# Substitutions in a nanobody against a Fido domain protein

The starting design is a 117-residue nanobody modelled against a Fido domain-containing protein from Candidatus Uhrbacteria.

Target sequence: MSNLWYPNFEELNEWVEFLQKDVVGTIFLPPNLNQTWITCMLRCFQLTAIHPDGQDLFQTAARLFYKIVKNHVLVDGNKRSAVICTFYFFIENHQYLLIPPEEMYLLAIEIASSPGSEFMDVMIQNLSEVFQKNTKFSL

Starting binder sequence: QVQLVESGGGLVQAGDSLRLSCAASGRTFLILELGWFRQAPGKERERVASIRISSSRTDYADSVKGRFTISRDNAKRTLYLQMNTLKPEDTAVYYCAAAAIGGGEYWGQGTQVTVSS

Here is the predicted structure of the unmutated complex.
Amino acid sequence: MSNLWYPNFEELNEWVEFLQKDVVGTIFLPPNLNQTWITCMLRCFQLTAIHPDGQDLFQTAARLFYKIVKNHVLVDGNKRSAVICTFYFFIENHQYLLIPPEEMYLLAIEIASSPGSEFMDVMIQNLSEVFQKNTKFSL
Amino acid sequence: QVQLVESGGGLVQAGDSLRLSCAASGRTFLILELGWFRQAPGKERERVASIRISSSRTDYADSVKGRFTISRDNAKRTLYLQMNTLKPEDTAVYYCAAAAIGGGEYWGQGTQVTVSS
């Protein structure tokens, strides 16, 4: 039985504190890692968790990634936020995502430039398959 | 690039305590999980304990539960393994390991722990 882990407010705050203290000079760090960021990401995780696929790790990760990018949940940094949240979602659910962060960012660009919602299900399915082929169990 | 350097190993008596340290440097923001592994002569390397960096959640091998404690000091970029009630069976080379964004794995050179009867 799968029992996917989803972050709460306090856990998202831990991500922000870690990223702000230890991160130097990367194009993959979202800007404005603040309380607004936490609230927006929490909402995204909560909506993803209640979806009928919300206990399928790869479908959930793909939906989360797609929705953060496509729905413009932040003023700026949606692609970078999707990348970081997806890596952390996988590790907290005992998987290492093996895709380099630059390639993840390119996937985010492709999603952002894609047609509207009529292609959403196909894109999420394709992302899920990409993620499934590129993970391994954590340490 | 992440570099890991272990310290704190040595020769101790059964029942003693020992604390291992692992200093992490380089692009440490990439780290998702840190862990201690050990390898005794003629045996496969095994996970001893691990800690998820963002959430501080830990896992332990059954053989060390209640005796070993993994912890991290984020400000010092240092991972610790407190080993209490050591047994001869704990004799091994202990390795610090990191798993990073993009699937990178980084390993230290190892530190020898020898527990005599």

Numbering runs sequentially along each chain and follows no antibody scheme. All structures and binding effects described here come from computation, not measurement.

The binder's CDR2 loop sits against the target's aromatic W15, F18 and Y88 and acidic E11 and E92. CDR1 rests partly on target Y88 and I91, while CDR3 reaches target F87, Y96, P101 and K136. Framework residues F37 and R47 meet the target's last residue, L139. Each variant is made from the best design so far, called the current lead.

## R to L at position 57, G to R at 102, G to Q at 103

Binder R57 lies against target W5 and forms salt bridges with E11 and E92. Both glycines only graze the target around L97 and L98. Through these three substitutions, predicted affinity falls.

The variant cannot be placed reliably. Lost charge pairing or crowding in CDR3 could be responsible, and the starting design stays.

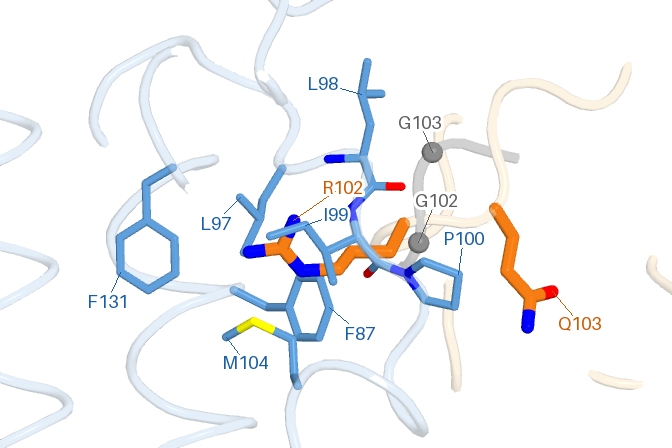
G to R at 102 and G to Q at 103, overlaid on the earlier pose near target L97 and L98, with old side chains gray, new ones orange and target residues blue. Only one of the repeated predictions is pictured each time, with dashes for its possible hydrogen bonds; the text follows the consensus of the predictions, so the two can differ.

## R to E at position 57

This substitution reverses the charge that binder R57 presents to target E11 and E92. Basically, it pushes predicted binding downward. The pose is uncertain, but repulsion among the glutamates is a reasonable inference. The lead keeps R57.

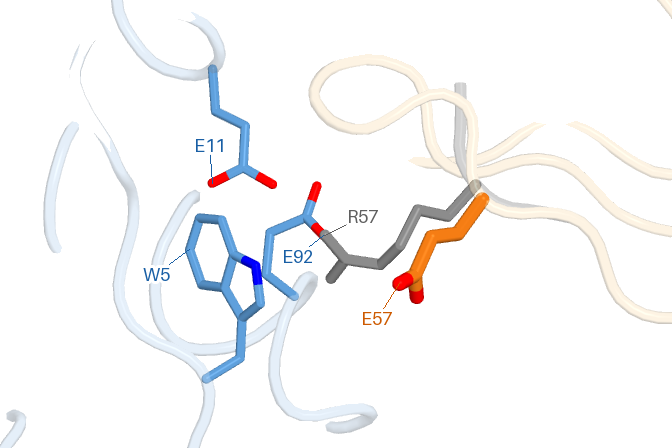
R to E at position 57, with target W5, E11 and E92.

## S to D at position 55

Binder S55 hydrogen-bonds to target E92. The predicted affinity of the aspartate variant, set against the current lead, comes out behind. No dependable pose emerges, though trading a hydroxyl donor for a negative charge probably suits E92 poorly. Serine stays.

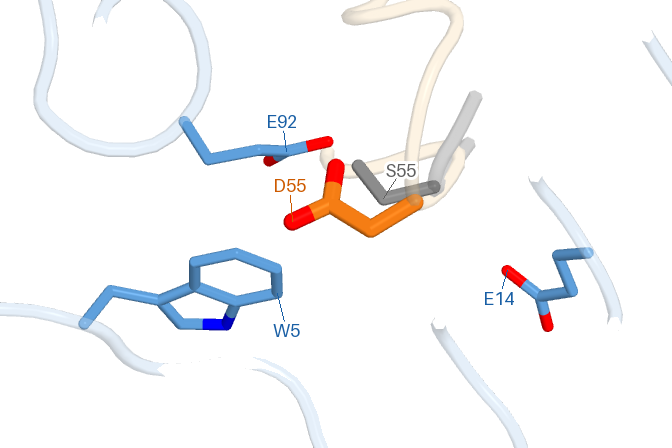
S to D at position 55, overlaid on the earlier pose near target W5, E14 and E92.

## F to Y at position 29, S to I at 55, R to S at 57

Binder F29 touches target V23 and T26, while S55 and R57 both engage target E92. As a result of these substitutions, predicted affinity is lost, and none is kept. The new geometry is unresolved. Removing two partners of E92 may matter, but the effects cannot be separated.

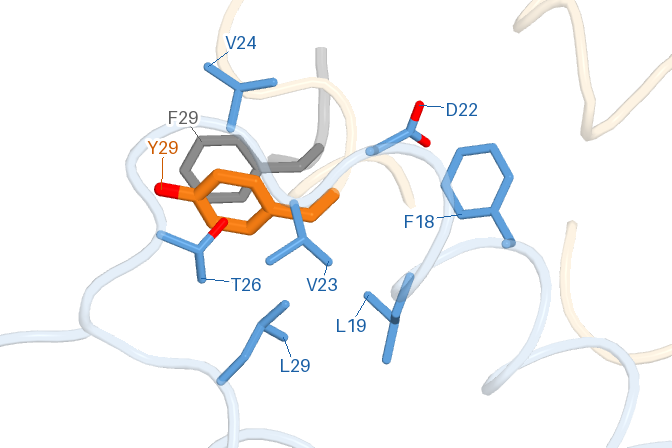
F to Y at position 29, near target F18, V23 and T26.

## E to R at position 105

Binder E105 forms a salt bridge with target K136. Model output for this charge reversal: essentially unaltered binding. Without a trustworthy pose, the result only suggests that the bridge contributes little here. The current lead is unchanged.

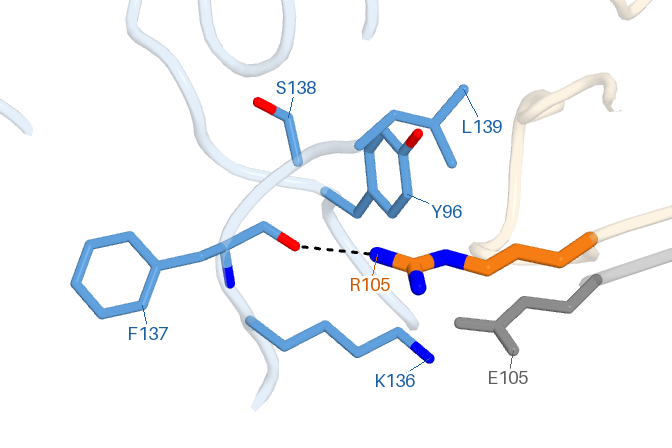
E to R at position 105, near target Y96, K136 and L139.

## L to F at position 32, R to G at 57, A to E at 99

Binder L32 rests on target Y88 and I91, R57 pairs with the target's glutamates, and A99 touches target Y96 and L139. With these substitutions, computed affinity falls and the variant is dropped. Its placement is uncertain, leaving added bulk, the missing arginine and a poorly accommodated charge all possible causes.

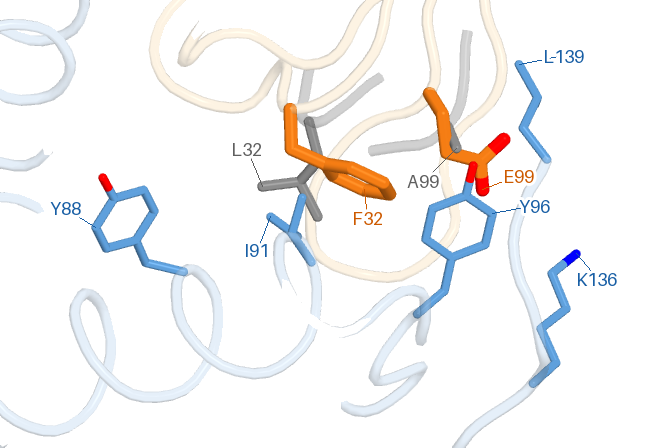
L to F at 32 and A to E at 99, with target Y88, I91, Y96 and L139.

## I to V at position 53

Binder I53 leans on target F18. Shortening it to valine moves predicted binding basically nowhere. V53 still reaches F18, so the missing methyl group seems dispensable in this pose. The lead retains isoleucine.

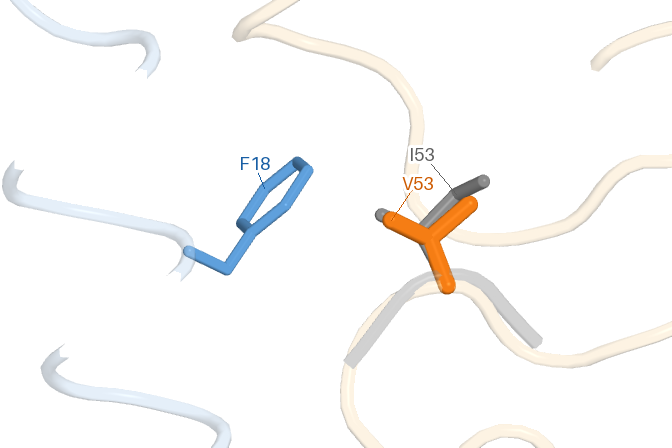
I to V at position 53, beside target F18.

## L to I at position 32

Binder L32, against target Y88 and I91, is exchanged for its isomer. The variant's predicted affinity comes out far ahead, and it becomes the current lead.

I32 keeps both contacts and adds target Y96. CDR2 also adjusts: binder I53 gains target W15 and Y88, and binder R52 settles against I91. Meanwhile, binder S54 stops packing against W15 and Y88, and S55 loses its hydrogen bond to E92. Isoleucine branches closer to the backbone than leucine, so the gain plausibly reflects a shape that seats both loops better.

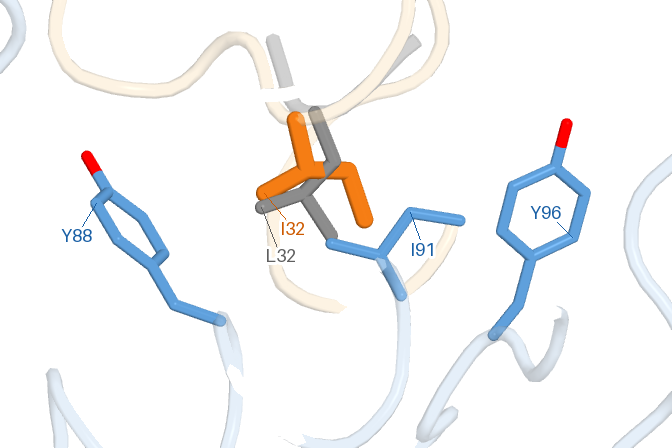
L to I at position 32, with target Y88, I91 and Y96.

## I to L at position 101

Binder I101 contacts target F87 and P101. As a result of the change to leucine, predicted affinity is neither gained nor lost. L101 holds both contacts and adds target I84, suggesting a patch tolerant of either shape. The substitution is not carried forward.

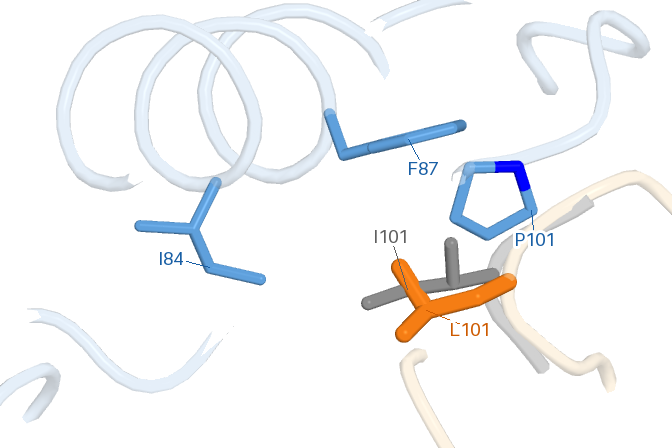
I to L at position 101, with target I84, F87 and P101.

## R to F at position 57

In the current lead, binder R57 lies against target W5 and E92 and hydrogen-bonds to the E92 backbone. Model output for phenylalanine: greatly impaired binding.

F57 touches target H94 instead, and binder I53 loses target W15. A phenyl ring offers neither positive charge nor a hydrogen-bond donor, which probably makes it a poor partner for this acidic region. R57 stays.

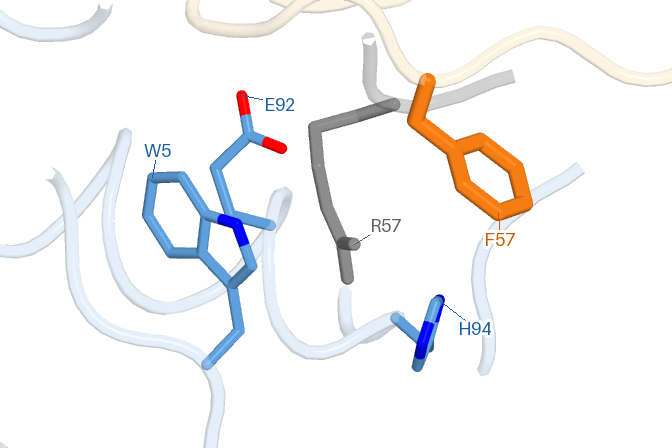
R to F at position 57, with target W5, E92 and H94.

## I to Y at position 31

Binder I31 sits against target F18. When it is changed to tyrosine, modelled affinity falls, so isoleucine remains.

Y31 still meets F18, but contacts shift elsewhere. Binder S54 and S56 lose target E11, and binder R77 loses its salt bridge to D22, while bridges form to target E92 and K136. This mixed exchange does not clearly explain the decline.

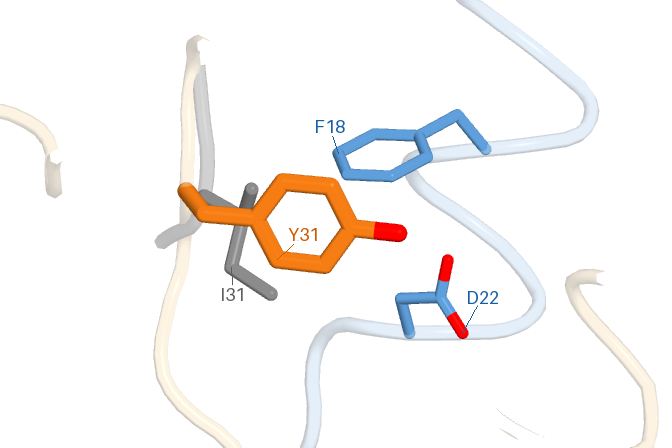
I to Y at position 31, with target F18 and D22.

## I to L at position 53

Binder I53 now nestles among target W15, F18, Y88 and E92. Basically, leucine pushes predicted binding sharply downward and is not kept.

L53 retains only F18, and the backbones of binder S54 and S55 lose hydrogen bonds to target E92 and E14. The altered branching appears to fit the aromatic cluster less well, despite some new contacts nearby.

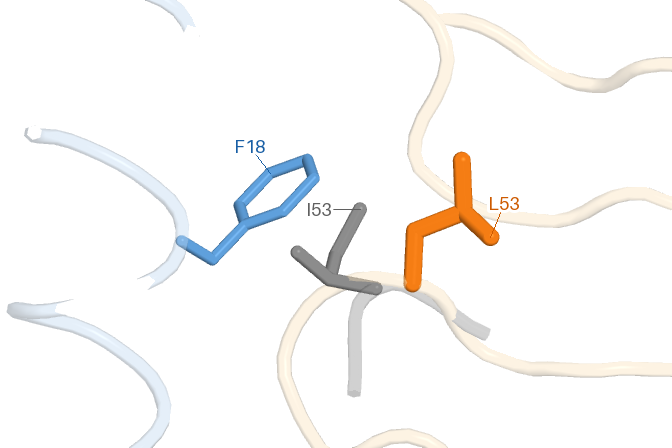
I to L at position 53 beside target F18, with the old binder overlaid on the new pose.

## E to Q at position 33

Binder E33 touches target I91 and hydrogen-bonds to Y96. Set against the current lead, the glutamine variant comes out ahead in predicted affinity and takes its place.

Q33 keeps I91, rests on target L139 and hydrogen-bonds to that residue's backbone. Binder A99 also gains L139, and the backbones of A100 and G103 bond to target Y96. A neutral amide that can donate hydrogen bonds probably suits the target's C-terminal end better than a carboxylate does.

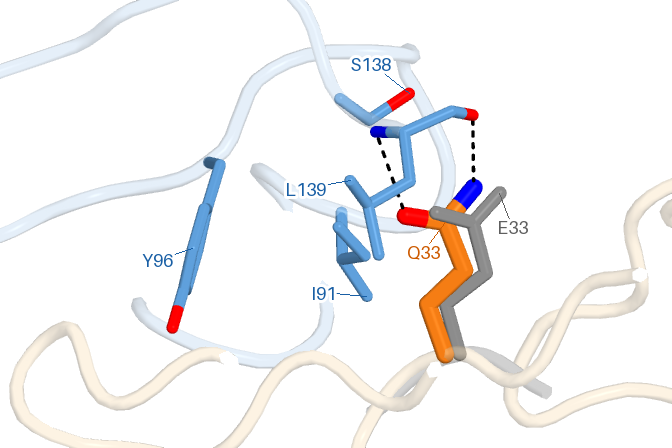
E to Q at position 33, with target I91, Y96 and L139.

## I to L at position 53, alongside Q33

In the new lead, binder I53 still contacts target W15, F18, Y88 and E92. As a result of the leucine substitution, predicted affinity is lost, and the lead stands.

Once more L53 reaches only F18, and the binder's S54 backbone loses its bond to E92. The repetition supports the idea that leucine alone leaves the aromatic cluster underfilled.

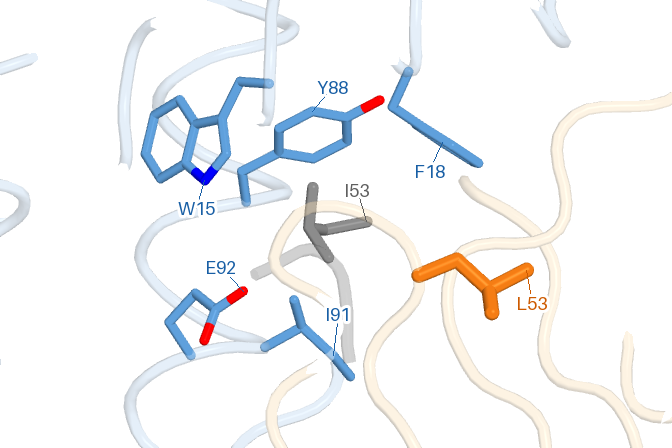
I to L at position 53, with target W15, F18, Y88 and E92.

## R to I at position 52, I to L at 53, S to P at 54

Binder R52 lies against target I91 and E92, hydrogen-bonding to H94 and the E92 backbone. Binder I53 occupies the aromatic cluster, and S54 hydrogen-bonds to target W15 and E92. Model output for the three substitutions: improved binding. This variant becomes the current lead.

L53 again touches only F18, but P54 now covers W15, F18 and Y88. I52 maintains contact with I91 and E92, while binder S55 gains hydrogen bonds to E92 and R57 forms a salt bridge with it. Proline may supply the packing that leucine gives up while stiffening the loop, although no variant isolates its effect. A substitution that is unfavorable alone can thus belong to a favorable combination.

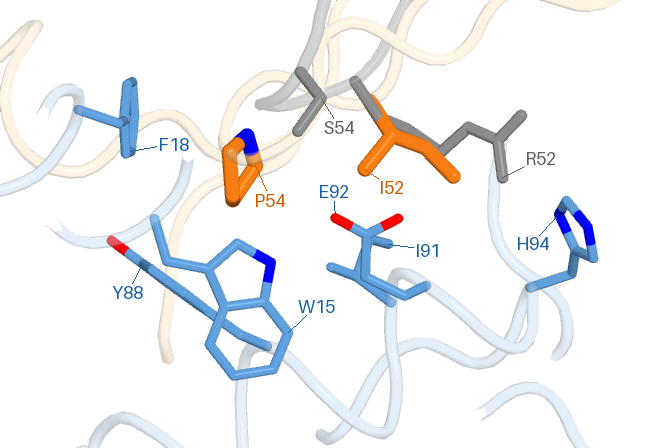
S to P at 54 and R to I at 52 near target W15, F18, Y88, I91 and E92, with the old binder overlaid on the new pose.

## A to V at position 99

Binder A99 touches target Y96 and L139. With valine in its place, predicted affinity holds steady, and alanine is retained.

V99 keeps both partners. Binder G103 gains a backbone hydrogen bond with target L97 and E105 bonds to Y96, but the A100 and G104 backbones release Y96. These changes may roughly cancel.

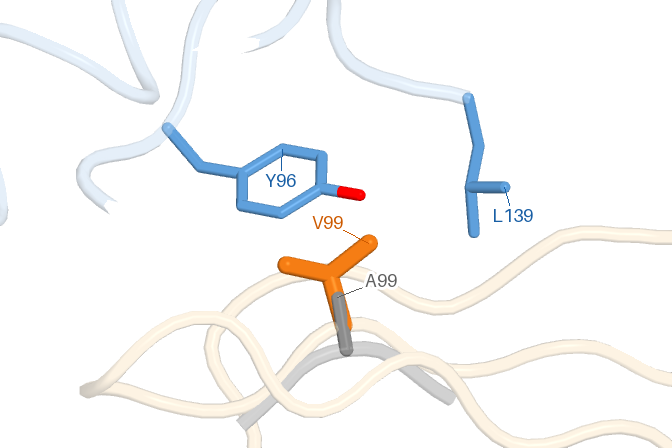
A to V at position 99, with target Y96 and L139.

## I to L at positions 31 and 32, I to M at 101

Binder I31 only brushes target F18, I32 contacts target I91 and Y96, and I101 meets target F87 and P101. The variant's predicted affinity comes out even with the current lead, which stays.

L31 and M101 preserve the earlier contacts, while L32 adds target F87 and Y88. Unlike in the starting design, leucine here also reaches Y96. Isoleucine's earlier advantage may therefore depend on its surroundings, though the accompanying substitutions could mask a cost.

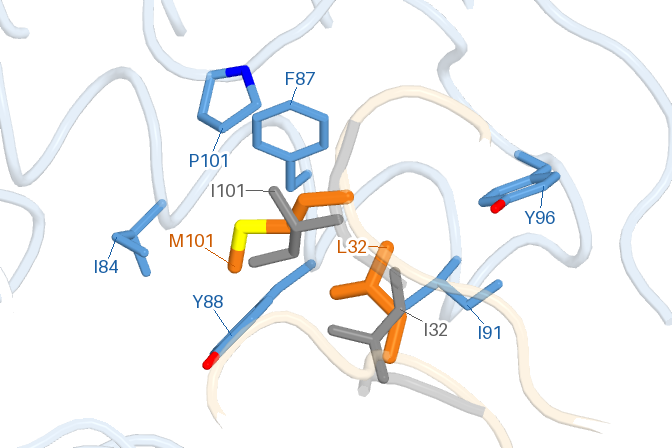
I to L at 32 and I to M at 101, with target F87, Y88, I91, Y96 and P101.

## The final design and what the target wants

The best design carries L to I at position 32, E to Q at 33, R to I at 52, I to L at 53 and S to P at 54. Its predicted binding is far better than that of the start, and its interface is modelled with confidence.

Final binder sequence: QVQLVESGGGLVQAGDSLRLSCAASGRTFLIIQLGWFRQAPGKERERVASIILPSSRTDYADSVKGRFTISRDNAKRTLYLQMNTLKPEDTAVYYCAAAAIGGGEYWGQGTQVTVSS

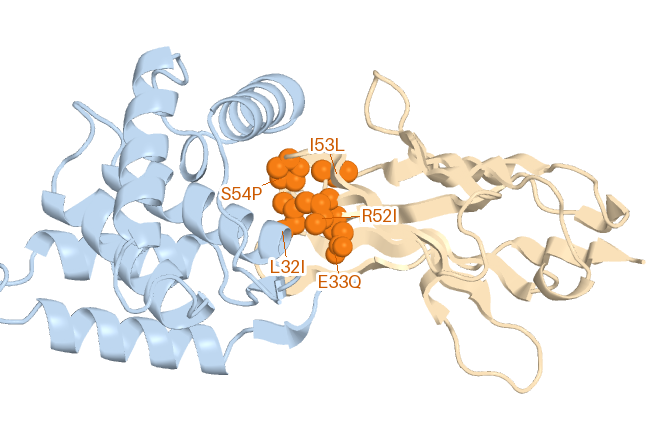
The final complex, with the target pale blue, the binder pale orange and side chains that differ from the start as orange spheres.

The predictions favor well-fitted nonpolar side chains over the target's hydrophobic surface. Binder position 32 suits an aliphatic residue reaching target I91 and Y96. Positions 53 and 54 do best when they jointly cover target W15, F18 and Y88, as leucine and proline do alongside I52. Binder positions 99 and 101 appear to tolerate modest nonpolar changes.

Among polar contacts, the predictions favor glutamine at binder position 33 beside target L139, with the CDR3 backbone bonding to Y96. Target E92 is best served by serine at binder position 55 and arginine at 57, and every variant replacing that arginine fares worse. The changes to avoid, according to the predictions, are negative charge at 55 or 57, phenylalanine at 57, tyrosine at 31, and leucine at 53 without the accompanying substitutions at 52 and 54.